The binder covers a mostly helical face of its target, where aromatic rings and small residues lie among polar and positively charged side chains. That target is a winged helix-turn-helix domain-containing protein from Coleofasciculus chthonoplastes, possibly just one domain of it, and the binder is a helical miniprotein of 67 residues.

Target sequence: MQFVMKLNFSIPVKHQQKFQYTSHVTKTERINQLNDFIFKSQDVRECKRAEAVKLRLLGISYQEIVNKLGVSIGFIAKSQRQYTARGLDGIKLQYKGSKGYLTPTQKAEIYRWINRSINCNVSALKRYLKDNYNVVFKSKESYYKILRESRVYWRQAKKDKR

Starting binder: SMLDFIKELLKENTNFTKEELQDIIDILDDLLERAESAGDDSESAREYKEEIAEALEQVSELLAAAQ

This is the structural model for those sequences.
């Protein structure tokens, strides 16, 4: 089943020139960046994310990374996607006073995970967001809001299934 | 299968909008999450998850280039 919003056309071609210049960071430069981050980081989870991304850049197979780091293929894929989208900010642990930094994709993933959990409380959600999205909110109210939004989202998804 | 459909789309078309690329990512993420939640450790399940992850890499690169 596909829940696709009505698509809007992209902004005109002019932005492509700017993006092209900023996206020419070489593979070697990215590997050096990740090595420096791993050296400086004091968080095992951040280090695993950076290592997973680095090893994929070096062409190491998913299975070998799973075996070496003790992570899942999903962990590798999410780490890669976050790094591709946001660079180091995609793998760093982030403390946020606002939930405006979760993308619609991430919110959909979070709501599905909450729905599969038998007794998802704030502690479980906090751990999940930290482990999978590098997000820690300063206020428990941010987590309660997500839990409430998940229940509304779930009811709408049931109605829209047909 | 949905993965096969997406792989054919990626092969046939090079002019996705940012919104279309994000929709494809959303679908692939859902497929991978479901495959991981199944708990199947077989070689075919592993290969399926790897194929999804590789497609995610490809689409993520396309989205980055479009931005």
């Amino acid at each position: 089943m596909q829940f696709v919003m009505k698509l809007n056309f992209s902004i005109p071609v002019k932005h492509q020139q700017k993006f092209q210049y900023t996206s020419h960071v070489t593979k070697t430069e990215r590997i050096n960046q990740l090595n420096d981050f791993i050296f400086k980081s004091q968080d095992v989870r951040e280090c695993k994310r950076a290592e997973a991304v680095k090893l994929r850049l070096l062409g190491i197979s998913y299975q070998e990374i799973v075996n070496k780091l003790g992570v899942s293929i999903g962990f590798i894929a999410k780490s890669q996607r976050q790094y591709t989208a946001r660079g180091l900010d995609g793998i760093k642990l982030q403390y946020k006073g606002s939930k405006g930094y979760l993308t619609p994709t991430q919110k959909a993933e979070i709501y599905r995970w909450i729905n599969r959990s038998i007794n998802c409380n704030v502690s479980a959600l906090k751990r999940y967001l930290k482990d999978n999205y590098n997000v820690v909110f300063k206020s428990k109210e941010s987590y309660y809001k997500i839990l409430r939004e998940s229940r509304v989202y779930w009811r709408q998804a049931k109605k829209d299934k047909r | 299968s949905m993965l096969d459909f997406i792989k054919e789309l990626l092969k046939e078309n090079t002019n996705f909008t940012k919104e279309e690329l994000q929709d494809i990512i959303d679908i692939l993420d859902d497929l991978l999450e479901r495959a991981e939640s199944a708990g199947d450790d077989s070689e075919s399940a592993r290969e399926y998850k790897e194929e999804i992850a590789e497609a995610l890499e490809q689409v993520s690169e396309l989205l980055a280039a479009a931005q």

Every structure and every shift in binding here is computed, and none is measured.

At the start, the binder's second helix offers Asp29 to target Arg81, Leu32 to target Gly74, and Glu36 to the target's Ser72 and Gly74. Along its third helix, Arg46 meets target Gln63, Lys49 meets target Ile73, and Glu50, Ala53 and Glu57 gather around target Tyr62. All changes are in the binder, and each variant is built on the best design so far and compared with it.

Imagine a binder that differs from the start only by Glu36Thr, Arg46Phe and Glu50Trp. How would its affinity compare?

Result: Much lower predicted affinity. The variant cannot be placed reliably on the target. Threonine may be too short for Glu36's hydrogen bonds to target Ser72 and the Gly74 backbone, and the new rings may crowd target Gln63 and Tyr62, but no single change can be blamed.

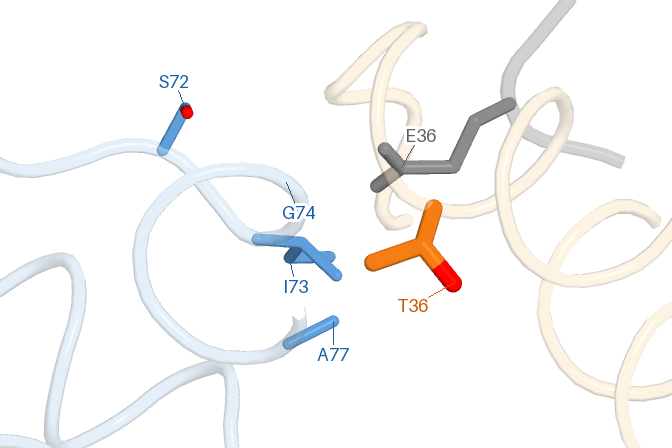
Glu36Thr beside target Ser72, Ile73 and Gly74, with the old side chain gray, the new one orange and the target's residues blue. Here and below, any dashes link polar atoms that lie close in one sampled model; the discussion ignores those that don't recur across predictions.

Should Leu32Thr with Glu57Met and Gln67Phe be considered a gain-of-binding variant?

Result: No, it is predicted to lose a great deal, and its position is uncertain. Methionine cannot reproduce Glu57's salt bridge to target Arg56 and is a poor substitute in its hydrogen bond to target Tyr62. Threonine offers target Gly74 less nonpolar surface, while the terminal Gln67 lay against target Phe19. Any of these changes could matter.

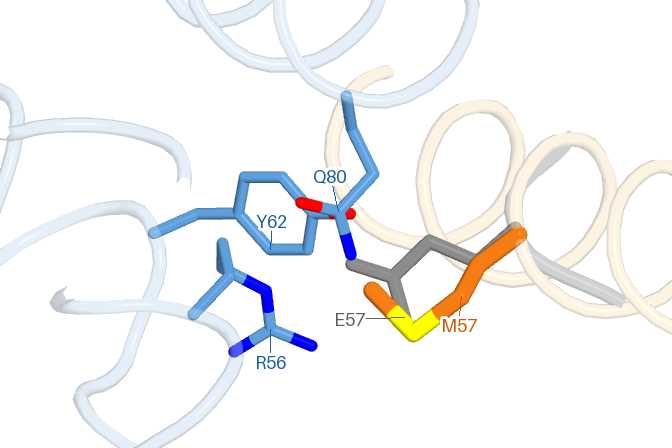
Glu57Met, laid onto the earlier pose, with target Arg56, Tyr62 and Gln80.

Say we engineer Asp30Leu into the binder. Gain, loss, or no real change?

Result: No real change in predicted binding. Neither side chain at this second-helix position holds a lasting contact, which may explain the indifference. The binder moves, and its Glu57 no longer rests against target Tyr62. The starting design stays.

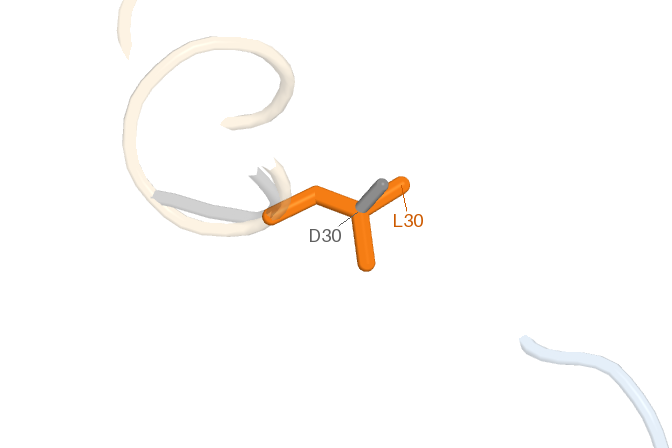
Asp30Leu, with the old binder laid onto the new pose and no target residue close enough to draw.

Is the Ala66Leu variant a poorer binder than the best design so far?

Result: No, it is predicted to be equivalent. At the end of the third helix, neither alanine nor leucine engages the target consistently. The binder settles differently, bringing its Ala65 against target Tyr21 to no evident benefit, and the change is not kept.

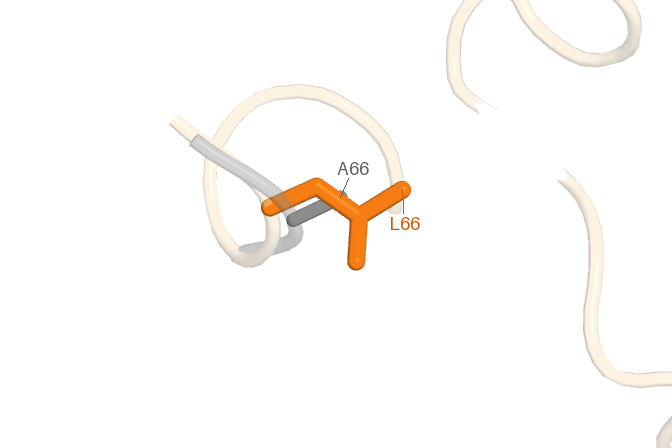
Ala66Leu, with the old binder laid onto the new pose and no target residue within drawing range.

If you try Glu50His, what outcome would you anticipate?

Result: A steep predicted decline, with no trustworthy placement of the binder. Glu50 lies against target Tyr62, and this change comes alone, so the position is sensitive. A flexible, negative side chain may suit this spot on a basic protein better than a rigid ring does, which would also fit the earlier variant containing Trp50.

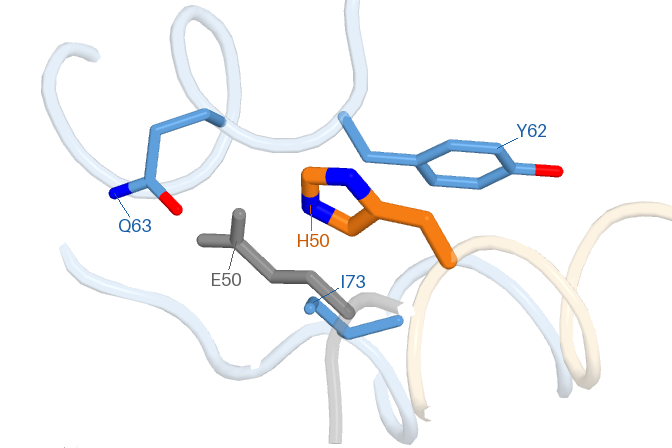
Glu50His with target Tyr62, Gln63 and Ile73.

Picture a version carrying Glu36Leu, Ala53Tyr and Gln67Trp. Where would its affinity stand?

Result: Far lower, by prediction, and the complex is poorly defined. Leucine's side chain cannot make Glu36's hydrogen bonds, tyrosine needs much more room than Ala53 occupies against target Tyr62, and tryptophan adds bulk where Gln67 met target Phe19. Their separate effects are unknown.

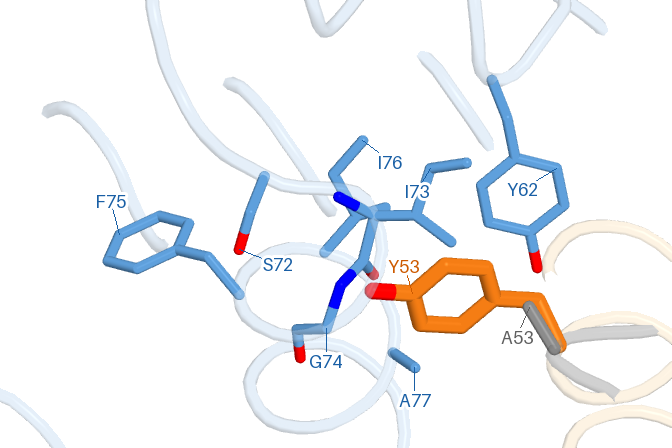
Ala53Tyr, laid onto the earlier pose, with target Tyr62 and the stretch from Ser72 to Ala77.

Does Lys18Pro with Glu57Gln count as a gain-of-binding variant?

Result: Yes, a large predicted gain, and both changes carry forward. Gln57 gives up glutamate's links to target Arg56 and Tyr62, stays against target Gln80, and forms a hydrogen bond to target Thr84. As the binder repositions, its Glu54 comes to rest on target Tyr62. A neutral amide, able to donate and accept hydrogen bonds, plausibly suits these uncharged polar neighbours. Position 18 is off the interface before and after, though proline may steady the start of the second helix, so the credit cannot be divided.

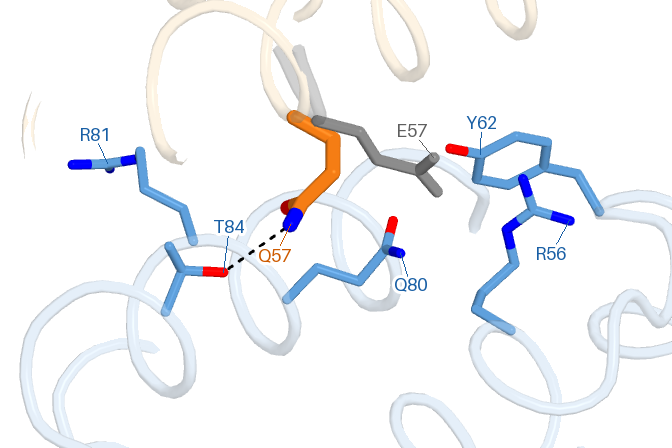
Glu57Gln among target Arg56, Tyr62, Gln80, Arg81 and Thr84.

Suppose we introduce Ile25Trp and Leu32His. Gain, loss, or no real change?

Result: A heavy predicted loss, leaving the binding arrangement unresolved. On the second helix, Ile25 leans on target Arg81 and Leu32 covers target Gly74. Glycine has no side chain and lets a nonpolar partner approach closely. Polar histidine may fit there badly, or tryptophan may be too large at 25.

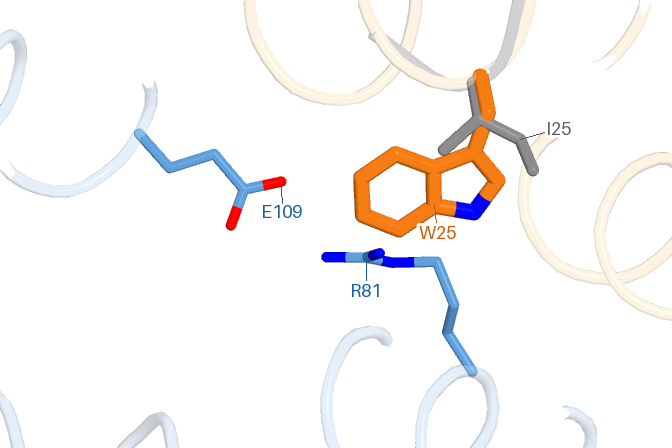
Ile25Trp, laid onto the earlier pose, with target Arg81 and Glu109.

Is the variant with Leu32Trp and Gln57Leu a poorer binder?

Result: Yes, it is predicted to be much poorer, with no dependable binding position. Leucine cannot keep Gln57's hydrogen bond to target Thr84, and tryptophan may overfill the space above target Gly74. Small, polar and bulky replacements for Leu32 have all accompanied large losses, though never on their own.

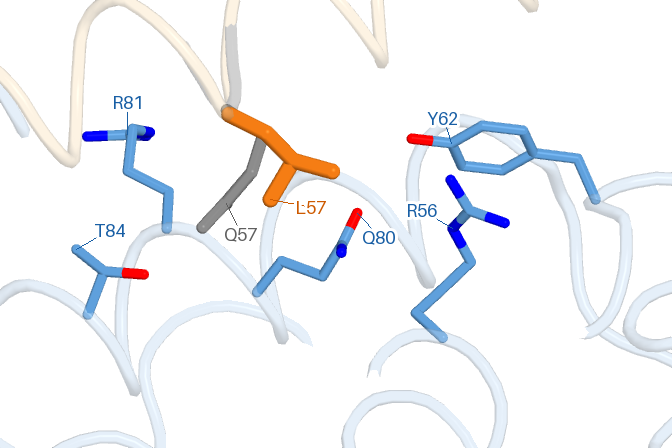
Gln57Leu, laid onto the earlier pose, with target Tyr62, Gln80 and Thr84.

What would you expect from Ile25Val, Leu56Pro and Glu61Ile together?

Result: A sharp decline in computed binding, and an uncertain complex. Valine shortens the side chain that meets target Arg81. Binder Leu56 only grazes target Ala77 and Arg81, and Glu61 just brushes target Thr84. Proline is the natural suspect because it breaks backbone hydrogen bonding within the third helix, but it is not tested alone.

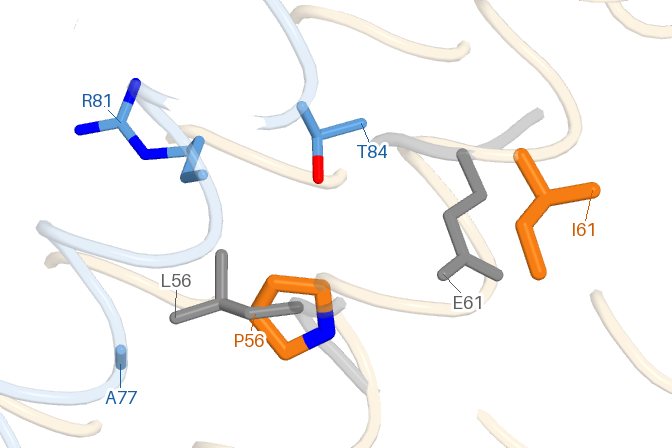
Glu61Ile and Leu56Pro, laid onto the earlier pose, with target Ala77, Arg81 and Thr84.

Imagine the best design so far altered only by Arg46Ile. How would its affinity compare?

Result: Higher predicted affinity, and the change is kept. Arg46 both lies against target Gln63 and hydrogen-bonds to it, whereas isoleucine keeps only the close fit. The hydrogen bond thus appears dispensable. A compact nonpolar side chain may fit more neatly, and it removes a positive charge facing a basic target. Phe46 also removed that charge, but its larger ring and accompanying changes prevent a fair comparison.

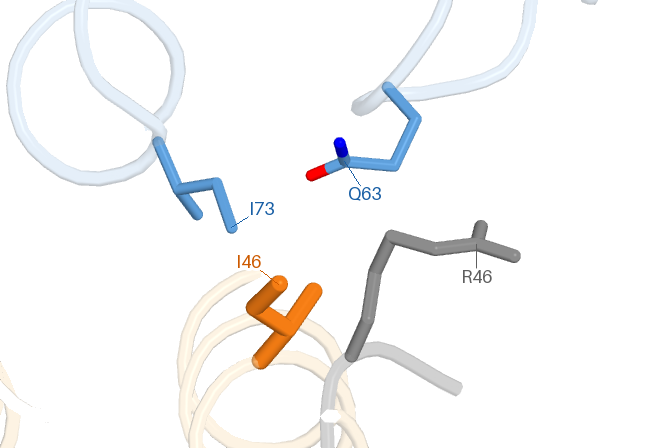
Arg46Ile with target Gln63 and Ile73.

Should Ser37Ala be considered a gain-of-binding variant?

Result: No, it is predicted to be neutral and is set aside. Although it neighbours Glu36 in the second helix, position 37 makes no sustained contact as serine or alanine, so the hydroxyl probably contributes little.

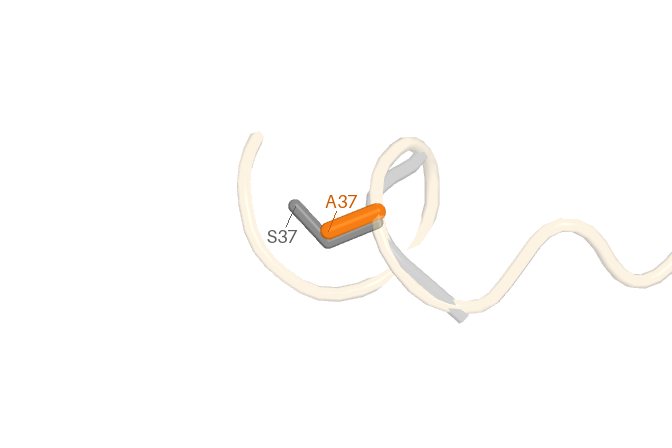
Ser37Ala, with the old binder laid onto the new pose and no target residue near enough to show.

Say we build in Ala53Lys. Does binding rise, fall or hold?

Result: It falls a long way in the prediction, and the binder finds no convincing seat. Ala53 sits directly against target Tyr62. Lysine adds length and positive charge, and since uncharged Tyr53 also appeared in a much weaker prediction, lack of room is the simplest inference covering both.

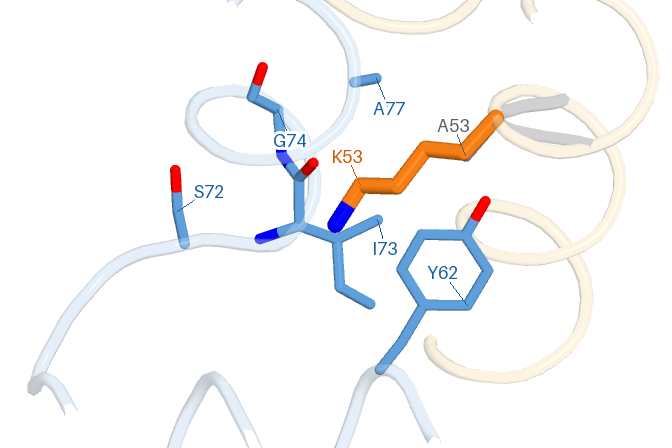
Ala53Lys, laid onto the earlier pose, with target Tyr62, Ile73, Gly74 and Ala77.

Do Asn13Gln and Glu43Lys make a poorer binder?

Result: Yes, a far poorer one by prediction. Position 13 lies in a loop and 43 in the third helix, and neither holds the target before or after, so contacts do not explain the loss. Reversing a negative charge near a basic partner is one possibility, and disturbing the loop is another.

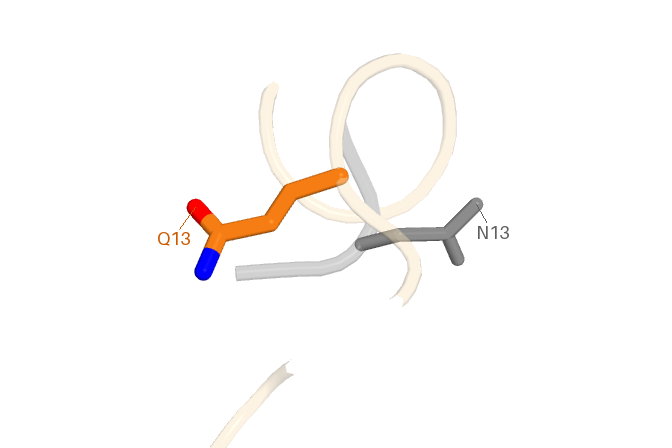
Asn13Gln, with no target residue close enough to draw.

If you combine Leu9Arg, Leu56Ile and Ala66Leu, what would you anticipate?

Result: A predicted improvement, and all three changes carry forward. Ile56 settles against target Arg81, which leucine only skimmed, and Leu66 reaches target His15, where alanine had no contact. Both offer nonpolar surface, suited to arginine's carbon chain and histidine's ring. Position 9, in the first helix, remains off the interface. In the adjusted pose, binder Asp26 meets target Arg112, while binder Glu54 loses a salt bridge to target Arg56. Ala66Leu alone was neutral in the starting design, and none of the three is isolated here.

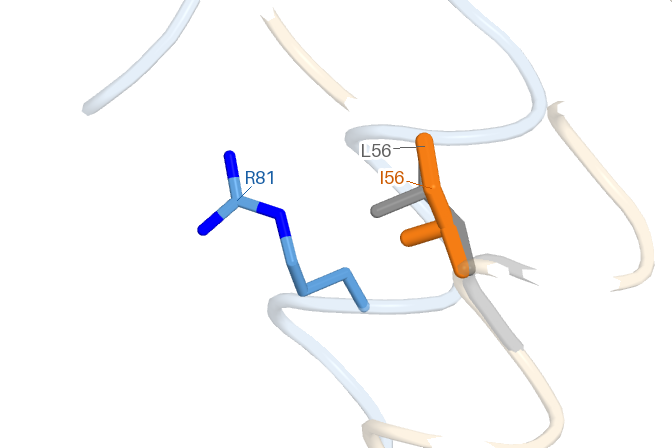
Leu56Ile beside target Arg81, with the old binder laid onto the new pose.

Consider a version that differs only by Asp29Glu and Leu62Met. How would its affinity compare?

Result: Comparable predicted affinity, so neither is kept. Asp29 by now pairs with target Arg116. The longer glutamate instead forms salt bridges with target Lys78 and Arg81 and lies along the latter, apparently an even exchange of positive partners. Binder position 62 stays clear of the target, and as the binder moves, its Asp26 stops resting on target Arg112.

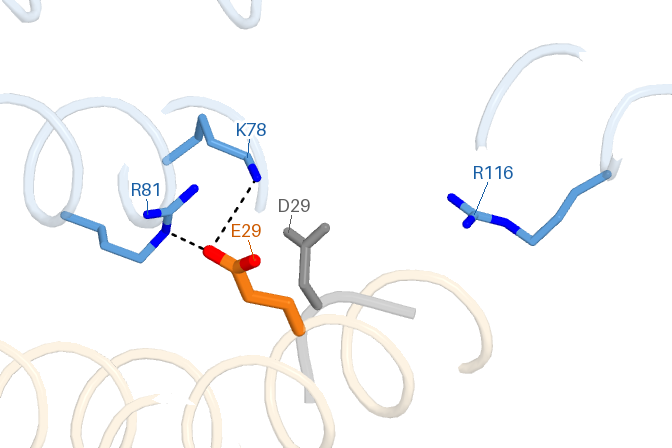
Asp29Glu with target Lys78, Arg81 and Arg116.

Does Leu62Met on its own qualify as a gain of binding?

Result: No, predicted binding is neutral, and the leucine stays. Neither side chain at this third-helix position engages the target. The binder again shifts and loses the close fit of Asp26 against target Arg112, so that loss does not require Glu29, which appears to add little either way.

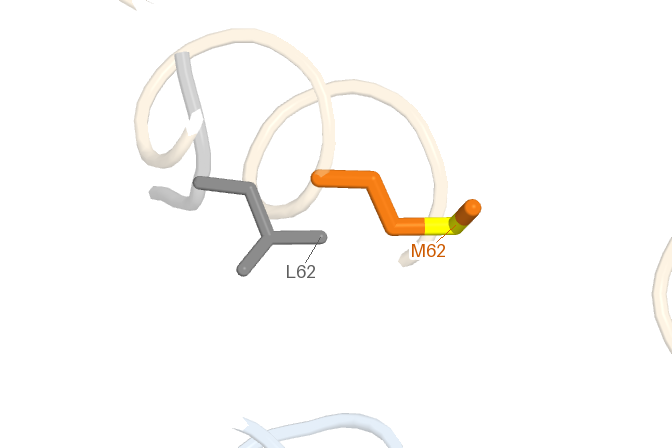
Leu62Met, with no target residue within drawing range.

Suppose we engineer in Arg9Glu, Glu12Thr and Gln22Ala. Gain, loss, or no real change?

Result: A large predicted loss. First-helix positions 9 and 12 have no lasting contact in either form. Alanine removes the faint touch of second-helix Gln22 on target Glu109 and Arg112, and the binder shifts. So slight a contact hardly explains the drop, which may involve the binder's own structure.

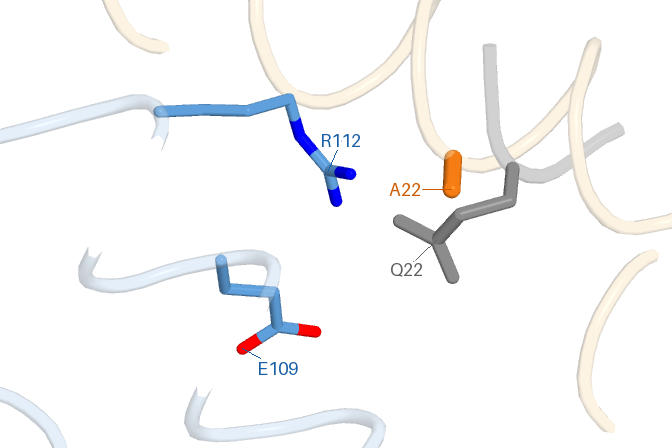
Gln22Ala with target Glu109 and Arg112.

The best design overall therefore carries Leu9Arg, Lys18Pro, Arg46Ile, Leu56Ile, Glu57Gln and Ala66Leu. It is predicted to bind far better than the start, with a confidently modelled interface.

Final binder: SMLDFIKERLKENTNFTPEELQDIIDILDDLLERAESAGDDSESAIEYKEEIAEAIQQVSELLAALQ

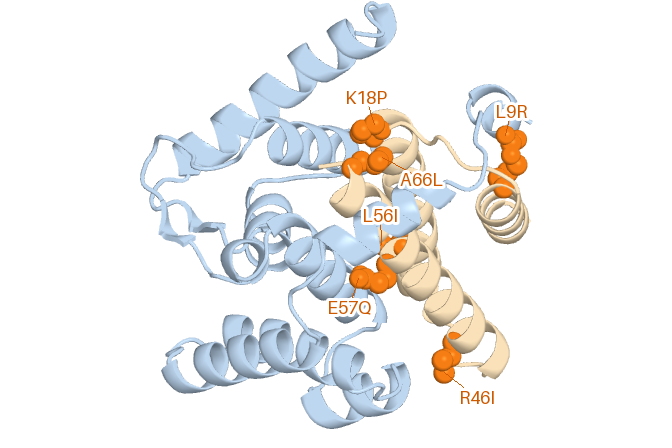
The whole final complex, with the target pale blue, the binder pale orange and the side chains that differ from the start as orange spheres.

What, then, does this target want? On the binder's second helix, the predictions favor acidic side chains facing a basic patch: Asp26 pairs with target Arg112, and Asp29, Asp30 and Glu33 with target Arg116, while Glu33 also hydrogen-bonds to target Trp113. Glutamate is tolerated at 29, and the need for Asp30 is untested in this final arrangement. Further along, they favor retaining Leu32 over target Gly74, and Glu36 for hydrogen bonds to target Ser72 and the backbone of Ile73 and Gly74.

On the third helix, they favor a small Ala53 flanked by Glu50 and Glu54 at target Tyr62, with Lys49 along target Ile73 and a compact, nonpolar Ile46 at target Gln63. The best model also sets Ile56 against target Arg81, polar Gln57 against target Gln80 and Thr84, Ser60 against target Thr84, and Ala65 and Leu66 against target Phe19 and His15, though their individual worth is not established.

The clearest things to avoid are histidine at binder position 50 and lysine at 53, each sharply unfavorable on its own. Combined changes argue more tentatively against replacing Leu32 or Glu36, adding bulky rings at close contacts, making 57 nonpolar, or putting proline inside the third helix. Even positions away from the interface deserve care, since changes there can bring a large predicted loss.